The surface this binder covers is a helix rich in alanine, with an exposed methionine and charged residues around it. A second helix lies on one side, and short strands and loops with acidic and basic side chains lie on the other. The surface belongs to an aminotransferase class I/class II domain-containing protein from an Acidimicrobiaceae bacterium.

The target sequence, possibly a single domain of that protein: MAVHGTRAYADAVERTLEVTRAGQAMIEAAPYLDLVMPATLSVLAFRREGWHQADYDVWSQKLLVDGTGLVLPTAIDGEPALRLCIVNPRTNEEDLKIIIDRLA

The starting binder, an antibody Fv: VH: QVQLQQPGAELVRPGASVKLSCKASGYDFKYYAINWFKQRPDQGLEWIGRILPLFDWIHYNQKFKDKAILTVDRSSSTAYMQLSSLTSEDSAVYYCTRDNLDYKSKGAYKYWGQGTSVTVSS VL: DVVMTQTPLSLPVSLGDQASISCRSSQTLQYSYGNTYLHWYLQKPGQSPKLLIYKVSNRASGVPDRFSGSGSGTDFTLKISRVEAEDLGVYFCSQGLNGEVTFGGGTKLEIK

The predicted pose of the binder on its target:
Amino acid sequence: MAVHGTRAYADAVERTLEVTRAGQAMIEAAPYLDLVMPATLSVLAFRREGWHQADYDVWSQKLLVDGTGLVLPTAIDGEPALRLCIVNPRTNEEDLKIIIDRLA
Amino acid sequence: QVQLQQPGAELVRPGASVKLSCKASGYDFKYYAINWFKQRPDQGLEWIGRILPLFDWIHYNQKFKDKAILTVDRSSSTAYMQLSSLTSEDSAVYYCTRDNLDYKSKGAYKYWGQGTSVTVSS
Amino acid sequence: DVVMTQTPLSLPVSLGDQASISCRSSQTLQYSYGNTYLHWYLQKPGQSPKLLIYKVSNRASGVPDRFSGSGSGTDFTLKISRVEAEDLGVYFCSQGLNGEVTFGGGTKLEIK
Repeated sequence: MAVHGTRAYADAVERTLEVTRAGQAMIEAAPYLDLVMPATLSVLAFRREGWHQADYDVWSQKLLVDGTGLVLPTAIDGEPALRLCIVNPRTNEEDLKIIIDRLA
Repeated sequence: QVQLQQPGAELVRPGASVKLSCKASGYDFKYYAINWFKQRPDQGLEWIGRILPLFDWIHYNQKFKDKAILTVDRSSSTAYMQLSSLTSEDSAVYYCTRDNLDYKSKGAYKYWGQGTSVTVSS
Repeated sequence: DVVMTQTPLSLPVSLGDQASISCRSSQTLQYSYGNTYLHWYLQKPGQSPKLLIYKVSNRASGVPDRFSGSGSGTDFTLKISRVEAEDLGVYFCSQGLNGEVTFGGGTKLEIK
């Protein structure tokens, strides 16, 4: 089950869900972003107004190269989008805010 | 259940300021932006701005950027809007709303306060 | 600024009639991926607005199926297939393009 017990695992999952909820709130509050779907578990799917595939690709590569993070472009209903998965339990709300701000 | 409570009325003099409150309950206050609206009699609503309490992250309607100041007190789950340099044009009902993330749509608000009627009279 | 124009300003009806309310925007409301942030509200006297329809045609939770929305681009319509007394009030369209919200001037649905 776990090296550190069931409570530590449950706390990590709960933290991930809280951070995902914060991300959903920030995306909805950002005038330049739209959610594609409600957040499910630890996944945020959203779009940047006015961007096409190349915009997402360039942005994602720059984010990775400068060490900020990995946010991969994807396709939803045949249109480009971003999918951000909160899989690292150390990811926090400030990390998400940095990413959201870079999409401005 | 989600509730947004606003005082019913404020009577103020021209040139003064007023600070309107919107006390939230029934949900986790910091994760939902609060929007503010102005409605003069027999007129449509005007969006003033929004604040996300998580980071005090504010977006104003440009028309109101020199009129309104949005703040929150996270410890009391209360949003505030201060209106300054009041004139008769500021006499209106002011509503607060909470973002509704279920609809994935900007401008779609399910939860409204009851409104505060501000009357500016000499 | 996006201007929302509603017609008619007043719509007198008999109970049971069909009602149709028009909303026109000064620019397209289609977001870059086909989303259209056009919404409809009903405000009864002394009450806050109540969301009826979001994104053109989706009924909000608890809204009867006699309400329907349609339209695209700059021209939108709210229809009530059979008006009931609880439907009387002022209807507003609104738009949320780029997170900035504007409302139409309203249409008063009233008994003739």

Binder residues carry H: for the heavy chain or L: for the light chain, and target residues have no prefix. Numbering is sequential along each chain. Every structure here, and every judgment that a change strengthens, weakens or preserves binding, comes from computation rather than measurement. Each mutant is made from the best design so far, called the parent sequence.

We begin with H:N100S, H:D102N and L:Y33N. Neither heavy-chain residue has a steady target contact, whereas L:Tyr33 rests against Arg47, Glu79 and Pro80 and hydrogen-bonds to Tyr56 and the Trp51 backbone. Placed in the parent sequence, these changes shift predicted binding sharply for the worse and are dropped. L:Asn33 bonds to Asp34, H:Asn102 meets Glu28, and H:Ser100 stays unengaged. Packing is also lost elsewhere, including that of H:Leu101 against Glu28, which suggests a wider disturbance that cannot be assigned to one change.

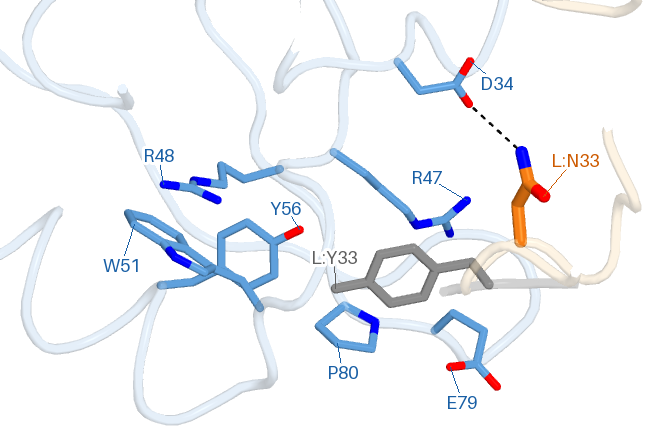
L:Y33N near Asp34, Arg47 and Tyr56, with the old side chain gray, the new one orange and target residues blue. In every panel, a dashed line is a polar contact in that particular model; the text counts only contacts that most of the models share.

L:N98G removes a side chain in the third light-chain loop that only grazes Pro31 and Glu49. With it in place, the modelled binder appears to match the parent sequence, which is kept. The glycine still brushes Pro31, so the asparagine probably contributes little.

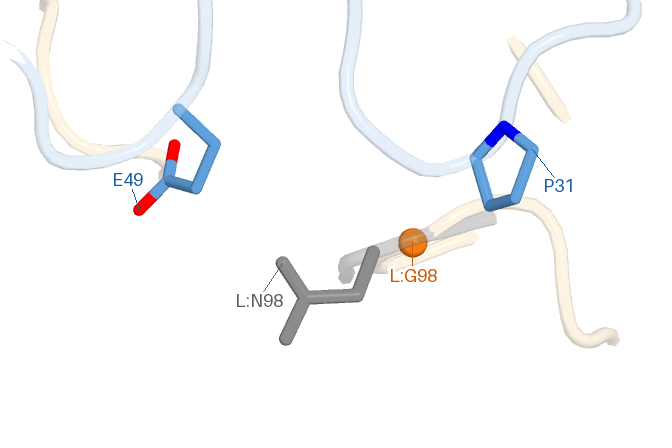
L:N98G beside Pro31 and Glu49.

Next, L:Y31N and L:Y33N replace two rings in the first light-chain loop, one lying against Glu49 and the other reaching Arg47 and Tyr56. This mutant is predicted to bind about as strongly as the parent sequence and is not adopted. Both asparagines hydrogen-bond to Asp34, L:Asn31 also bonds to Glu49, and L:Asn33 still touches Arg47. New polar contacts plausibly offset the lost aromatic packing.

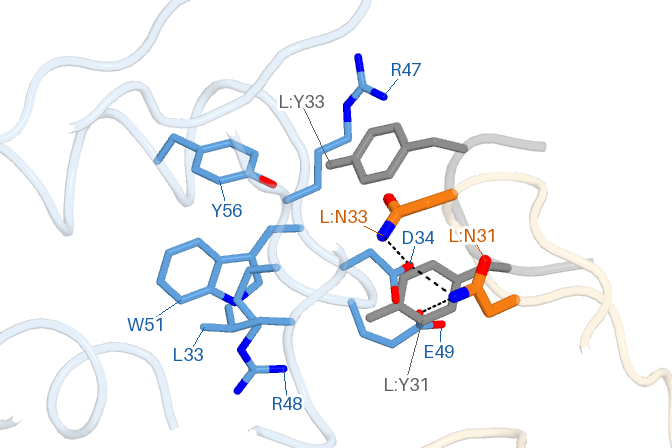
L:Y31N and L:Y33N with Asp34, Arg47, Glu49 and Tyr56.

Now combine H:D99N, L:Y33N and L:N98G. H:Asp99 only skims Glu28 and L:Asn98 skims Pro31 and Glu49, while L:Tyr33 has its broad contact around Arg47. In simulations of the complex, the mutant is predicted to bind less favorably than the parent sequence and is set aside. The L:Gly98 backbone bonds to Glu49, but both new asparagines make only glancing contact. Here the tyrosine seems to be given up without adequate compensation, though its effect is not isolated.

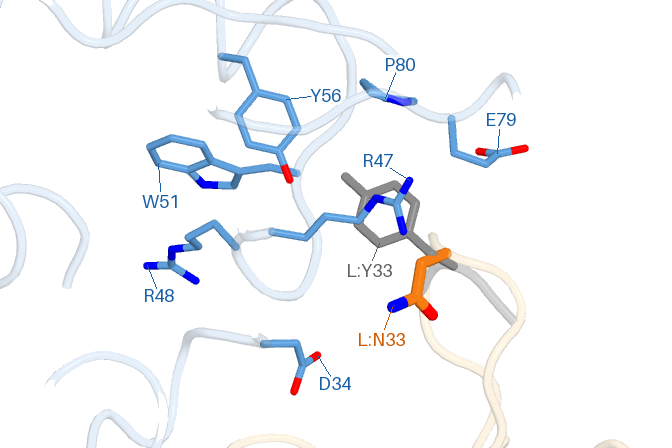
L:Y33N among Asp34, Arg47, Trp51 and Tyr56.

H:W57I comes paired with L:Y31N. The tryptophan, in the second heavy-chain loop, covers Met26, Ala29, Ala30, Lys97 and Ile100, and the tyrosine leans on Glu49. Checked in silico, the pair looks like an upgrade, and it becomes the parent sequence. H:Ile57 keeps Met26 and Lys97, and L:Asn31 hydrogen-bonds to Asp34. Elsewhere, H:Lys30 gains a salt bridge to Glu93 and L:Tyr33 a bond to the Arg48 backbone. Smaller side chains may let the binder settle differently, but either change could be responsible.

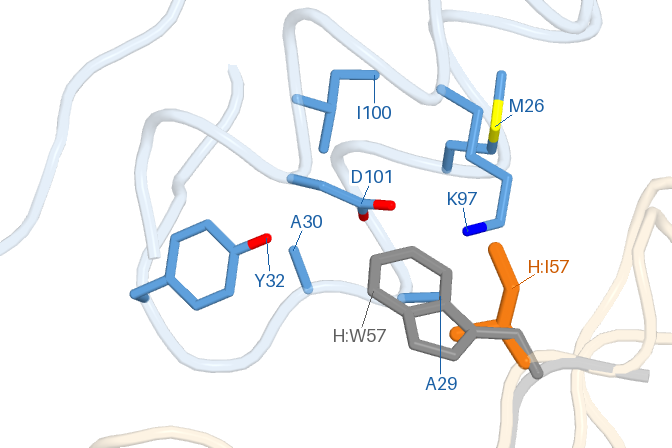
H:W57I with Met26, Ala29, Lys97 and Ile100.

L:S32N enlarges a serine that hydrogen-bonds to Glu49 and to the Gly50 backbone. Introduced into the new parent sequence, it moves computed binding in an unfavorable direction and is discarded. The asparagine merely brushes that target loop, and the H:Lys30 salt bridge disappears. A close approach to backbone probably suits the short hydroxyl better than the longer amide.

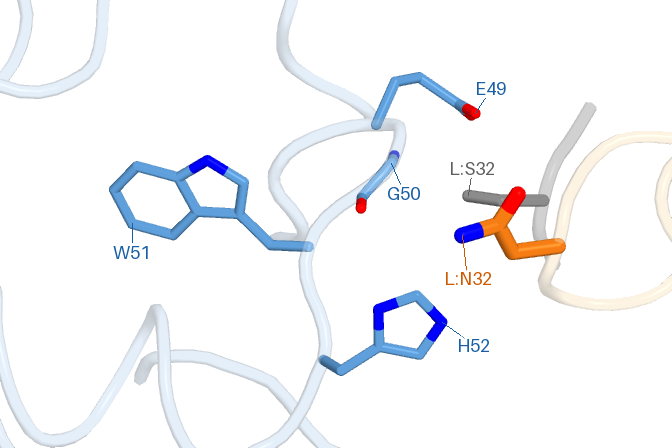
L:S32N beside Glu49, Gly50 and Trp51.

Consider H:D28E with H:F55E. H:Asp28 pairs with Arg21, while H:Phe55 lies against Met26, Glu93, Glu94 and Lys97. With both changes, the modelled binder falls far short of the parent sequence, which stays. H:Glu28 preserves the salt bridge, but H:Glu55 retains only Met26 and Lys97, and H:Lys30 parts from Glu93. A likely cost is trading a ring for a negative charge beside the target's glutamates, although the changes are not separated.

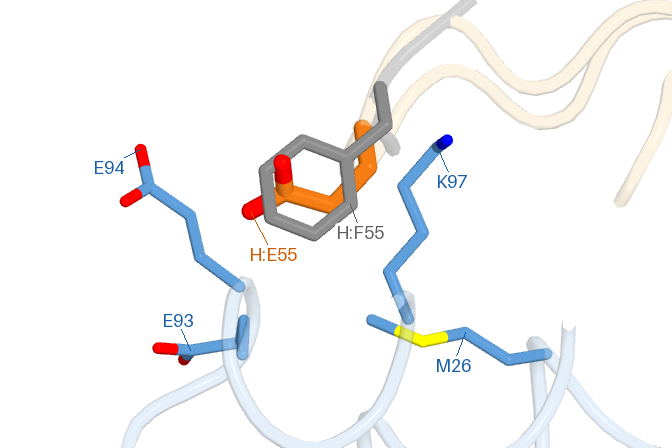
H:F55E with Met26, Glu93, Glu94 and Lys97.

L:Y33W and L:G99D alter a tyrosine that now engages Arg47, Arg48 and Tyr56, and a glycine that hardly reaches Pro31. This mutant is expected to bind much less strongly than the parent sequence and is rejected. The tryptophan spreads over Asp34, Arg47, Arg48 and Glu49 without the tyrosine's hydrogen bonds, and L:Ser32 loses its bond to Gly50. L:Asp99 presses against Pro31. Added bulk at either site, or the new charge, could account for the loss.

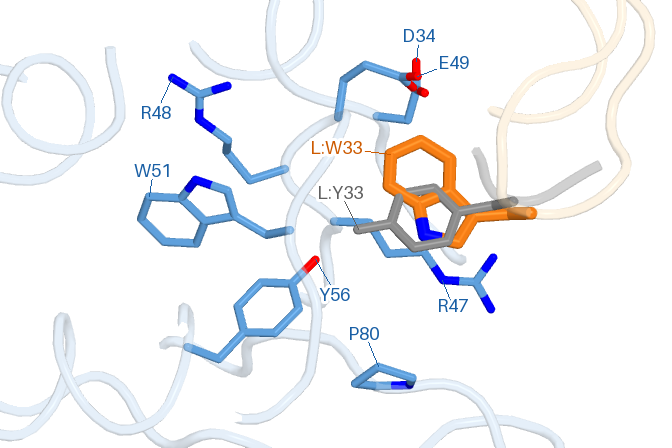
L:Y33W among Asp34, Arg47, Arg48 and Glu49.

H:Y31R and H:L52K both face the central helix. H:Tyr31 covers Arg21, Ala22 and Ala25 and bonds to Glu93, while H:Leu52 covers Ala25, Met26 and Ala29. In simulation, predicted binding is far less favorable than for the parent sequence, and neither change is kept. No reliable bound arrangement emerges, so there are no contacts to interpret. On general grounds, burying charges against alanine and methionine should be costly.

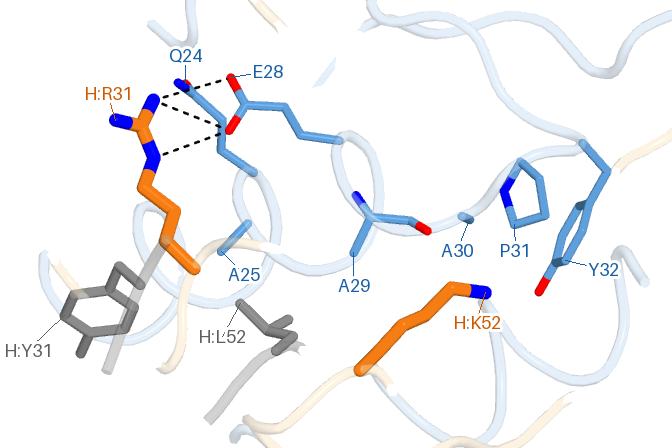
H:Y31R and H:L52K with Ala25, Glu28 and Ala29.

H:Y31L revisits that tyrosine, together with H:L54Y, whose leucine touches Ala22 and Met26. The computed result is roughly a tie, so the parent sequence stands. H:Leu31 holds only Arg21, H:Tyr54 contacts Ala22 and hydrogen-bonds to Glu93, and the H:Lys30 salt bridge is lost. One tyrosine may be taking over part of the other's job.

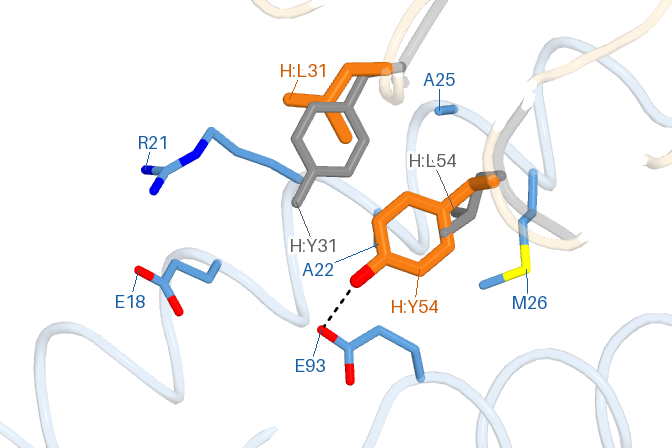
H:Y31L and H:L54Y near Arg21, Ala22, Met26 and Glu93.

H:F55K, by itself, replaces the ring that spans Met26, Glu93, Glu94 and Lys97. In the parent sequence it shifts predicted binding unfavorably and is not retained. The lysine forms a salt bridge with Glu94 but leaves Met26, and H:Lys30 no longer pairs with Glu93. Mutants with either charge here have fared poorly, suggesting that nonpolar packing matters more than charge pairing.

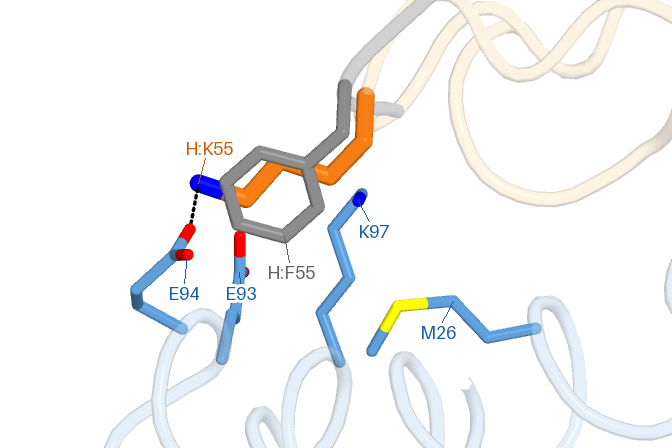
H:F55K with Met26, Glu93, Glu94 and Lys97.

Take H:L52I, H:L54I and L:G99V together. The leucines between them cover Ala22, Ala25, Met26 and Ala29, and the glycine sits at the edge of Pro31. So changed, the binder is predicted to underperform the parent sequence by a wide margin and is dropped. Its placement is too uncertain for contacts to explain why. All three new side chains branch next to the backbone, which might hinder a close fit.

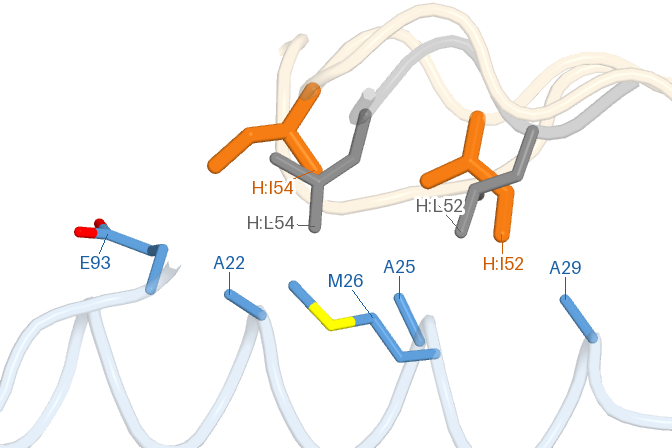
H:L52I and H:L54I with Ala22, Ala25, Met26 and Ala29.

H:D28S and H:K106G remove two charges. The aspartate pairs with Arg21, and the lysine hydrogen-bonds to the backbone of Glu28, Ala30 and Leu33. The mutant is computed to bind less strongly than the parent sequence, which is retained. Neither replacement keeps a steady contact. A lysine suits the exposed carbonyls at a helix end, so its removal plausibly hurts, as may the lost salt bridge.

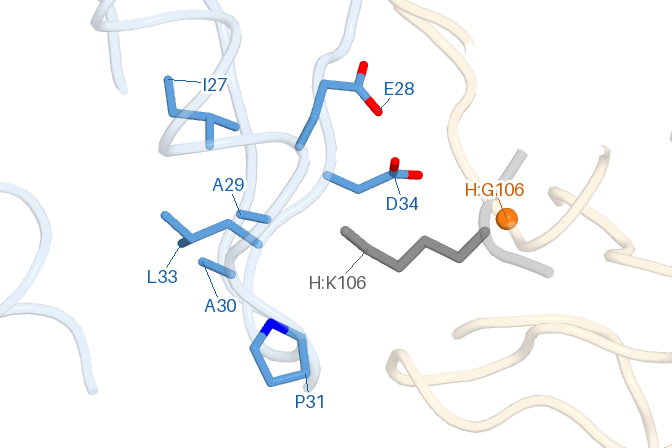
H:K106G near Glu28, Ala30, Leu33 and Asp34.

H:G107Y adds a ring in the third heavy-chain loop, where glycine has no lasting target contact. In the simulated complex, this mutant is predicted to bind more favorably than the parent sequence and replaces it. The tyrosine only grazes Ala30 and Pro31, but H:Lys106 now rests against Glu28 and L:Tyr37 against Asp34. The benefit may be indirect, perhaps through a less flexible loop.

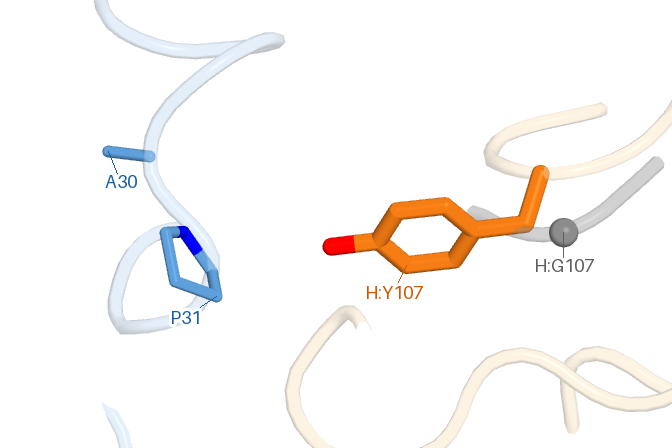
H:G107Y beside Ala30 and Pro31.

H:D99N, H:D102N and L:Y33N now come together. H:Asp99 has no steady partner, H:Asp102 skims Glu28, and L:Tyr33 bonds to Asp34 while lying against Arg47, Arg48 and Glu49. Checked computationally, the trio looks like an improvement and is carried forward. H:Asn99 contacts Glu28, H:Asn102 still skims it, and the H:Leu101 backbone bonds to it. L:Asn33 bonds to Asp34, and L:Asn31 gains a bond to Glu49 as L:Ser32 loses its own. Removing negative charge may ease the approach to Glu28. Each change has appeared in a poorer mutant, so context evidently matters.

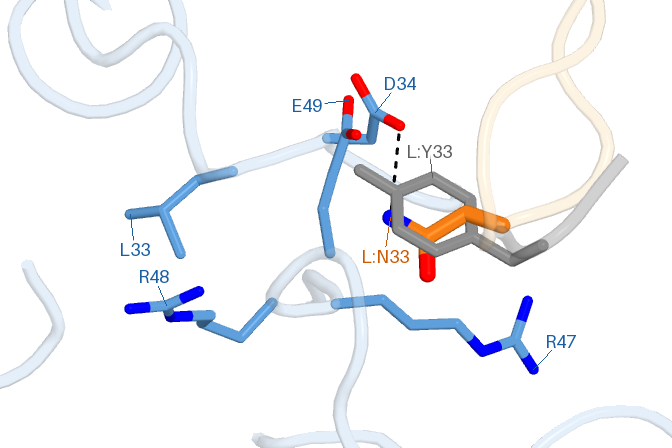
L:Y33N with Asp34, Arg47 and Glu49.

H:I57R and H:N102D replace an isoleucine touching Met26 and Lys97 and an asparagine at the fringe of Glu28. Placed in the parent sequence, they leave predicted binding about where it was and are not adopted. The arginine keeps Met26 and forms a salt bridge with the target's Asp101, but sits near the positive Lys97, so attraction and repulsion may cancel. H:Asp102 remains marginal.

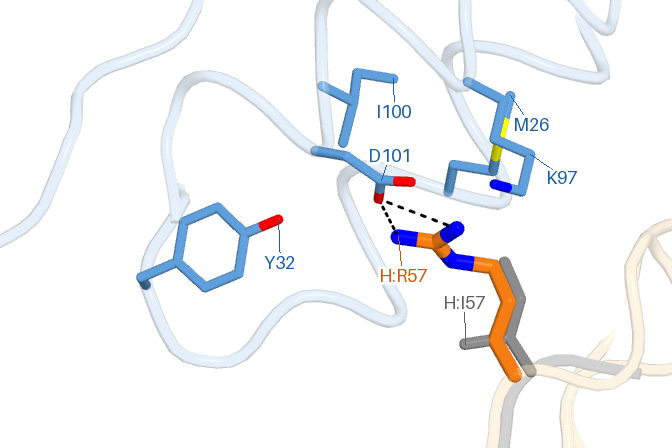
H:I57R with the target's Met26, Lys97 and Asp101.

The best design overall carries H:W57I, H:D99N, H:D102N, H:G107Y, L:Y31N and L:Y33N. It is predicted to bind far better than the starting binder, with a confidently modelled interface.

Its sequence: VH: QVQLQQPGAELVRPGASVKLSCKASGYDFKYYAINWFKQRPDQGLEWIGRILPLFDIIHYNQKFKDKAILTVDRSSSTAYMQLSSLTSEDSAVYYCTRNNLNYKSKYAYKYWGQGTSVTVSS VL: DVVMTQTPLSLPVSLGDQASISCRSSQTLQNSNGNTYLHWYLQKPGQSPKLLIYKVSNRASGVPDRFSGSGSGTDFTLKISRVEAEDLGVYFCSQGLNGEVTFGGGTKLEIK

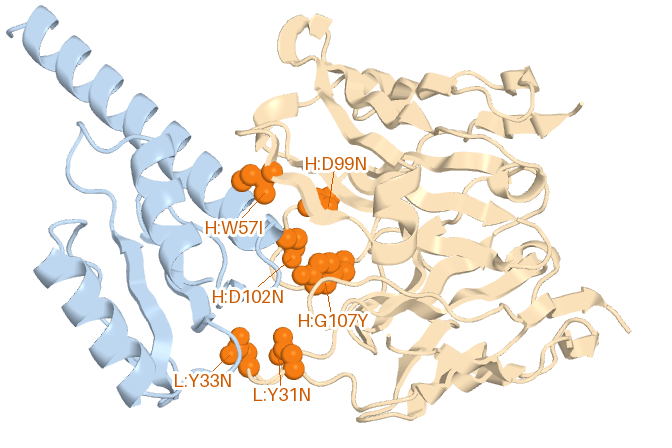
The whole final complex, with the target pale blue, the binder pale orange and side chains that differ from the start as orange spheres.

What does this target want? Over the helices, the predictions favor nonpolar packing from H:Leu52, H:Phe55 and H:Ile57 around Met26, with a tyrosine at H:31 or H:54 reaching Glu93. Charges fit at the rim, where H:Asp28 meets Arg21, H:Lys30 meets Glu93, and H:Lys106 meets the helix end and Asp34. Tyrosine is favored over glycine at H:107, and the best design places neutral H:Asn99 against Glu28.

Around Asp34 and Glu49, the predictions favor small hydrogen-bonding side chains: L:Asn31, L:Ser32 and L:Asn33, the last faring acceptably only alongside L:Asn31. They disfavor lysine at H:55 and asparagine at L:32. With less certainty, because the changes came in groups, they also argue against other charges at H:31, H:52 and H:55, isoleucines at H:52 and H:54, added bulk at L:33 and L:99, and stripping the side chains of H:Asp28 and H:Lys106.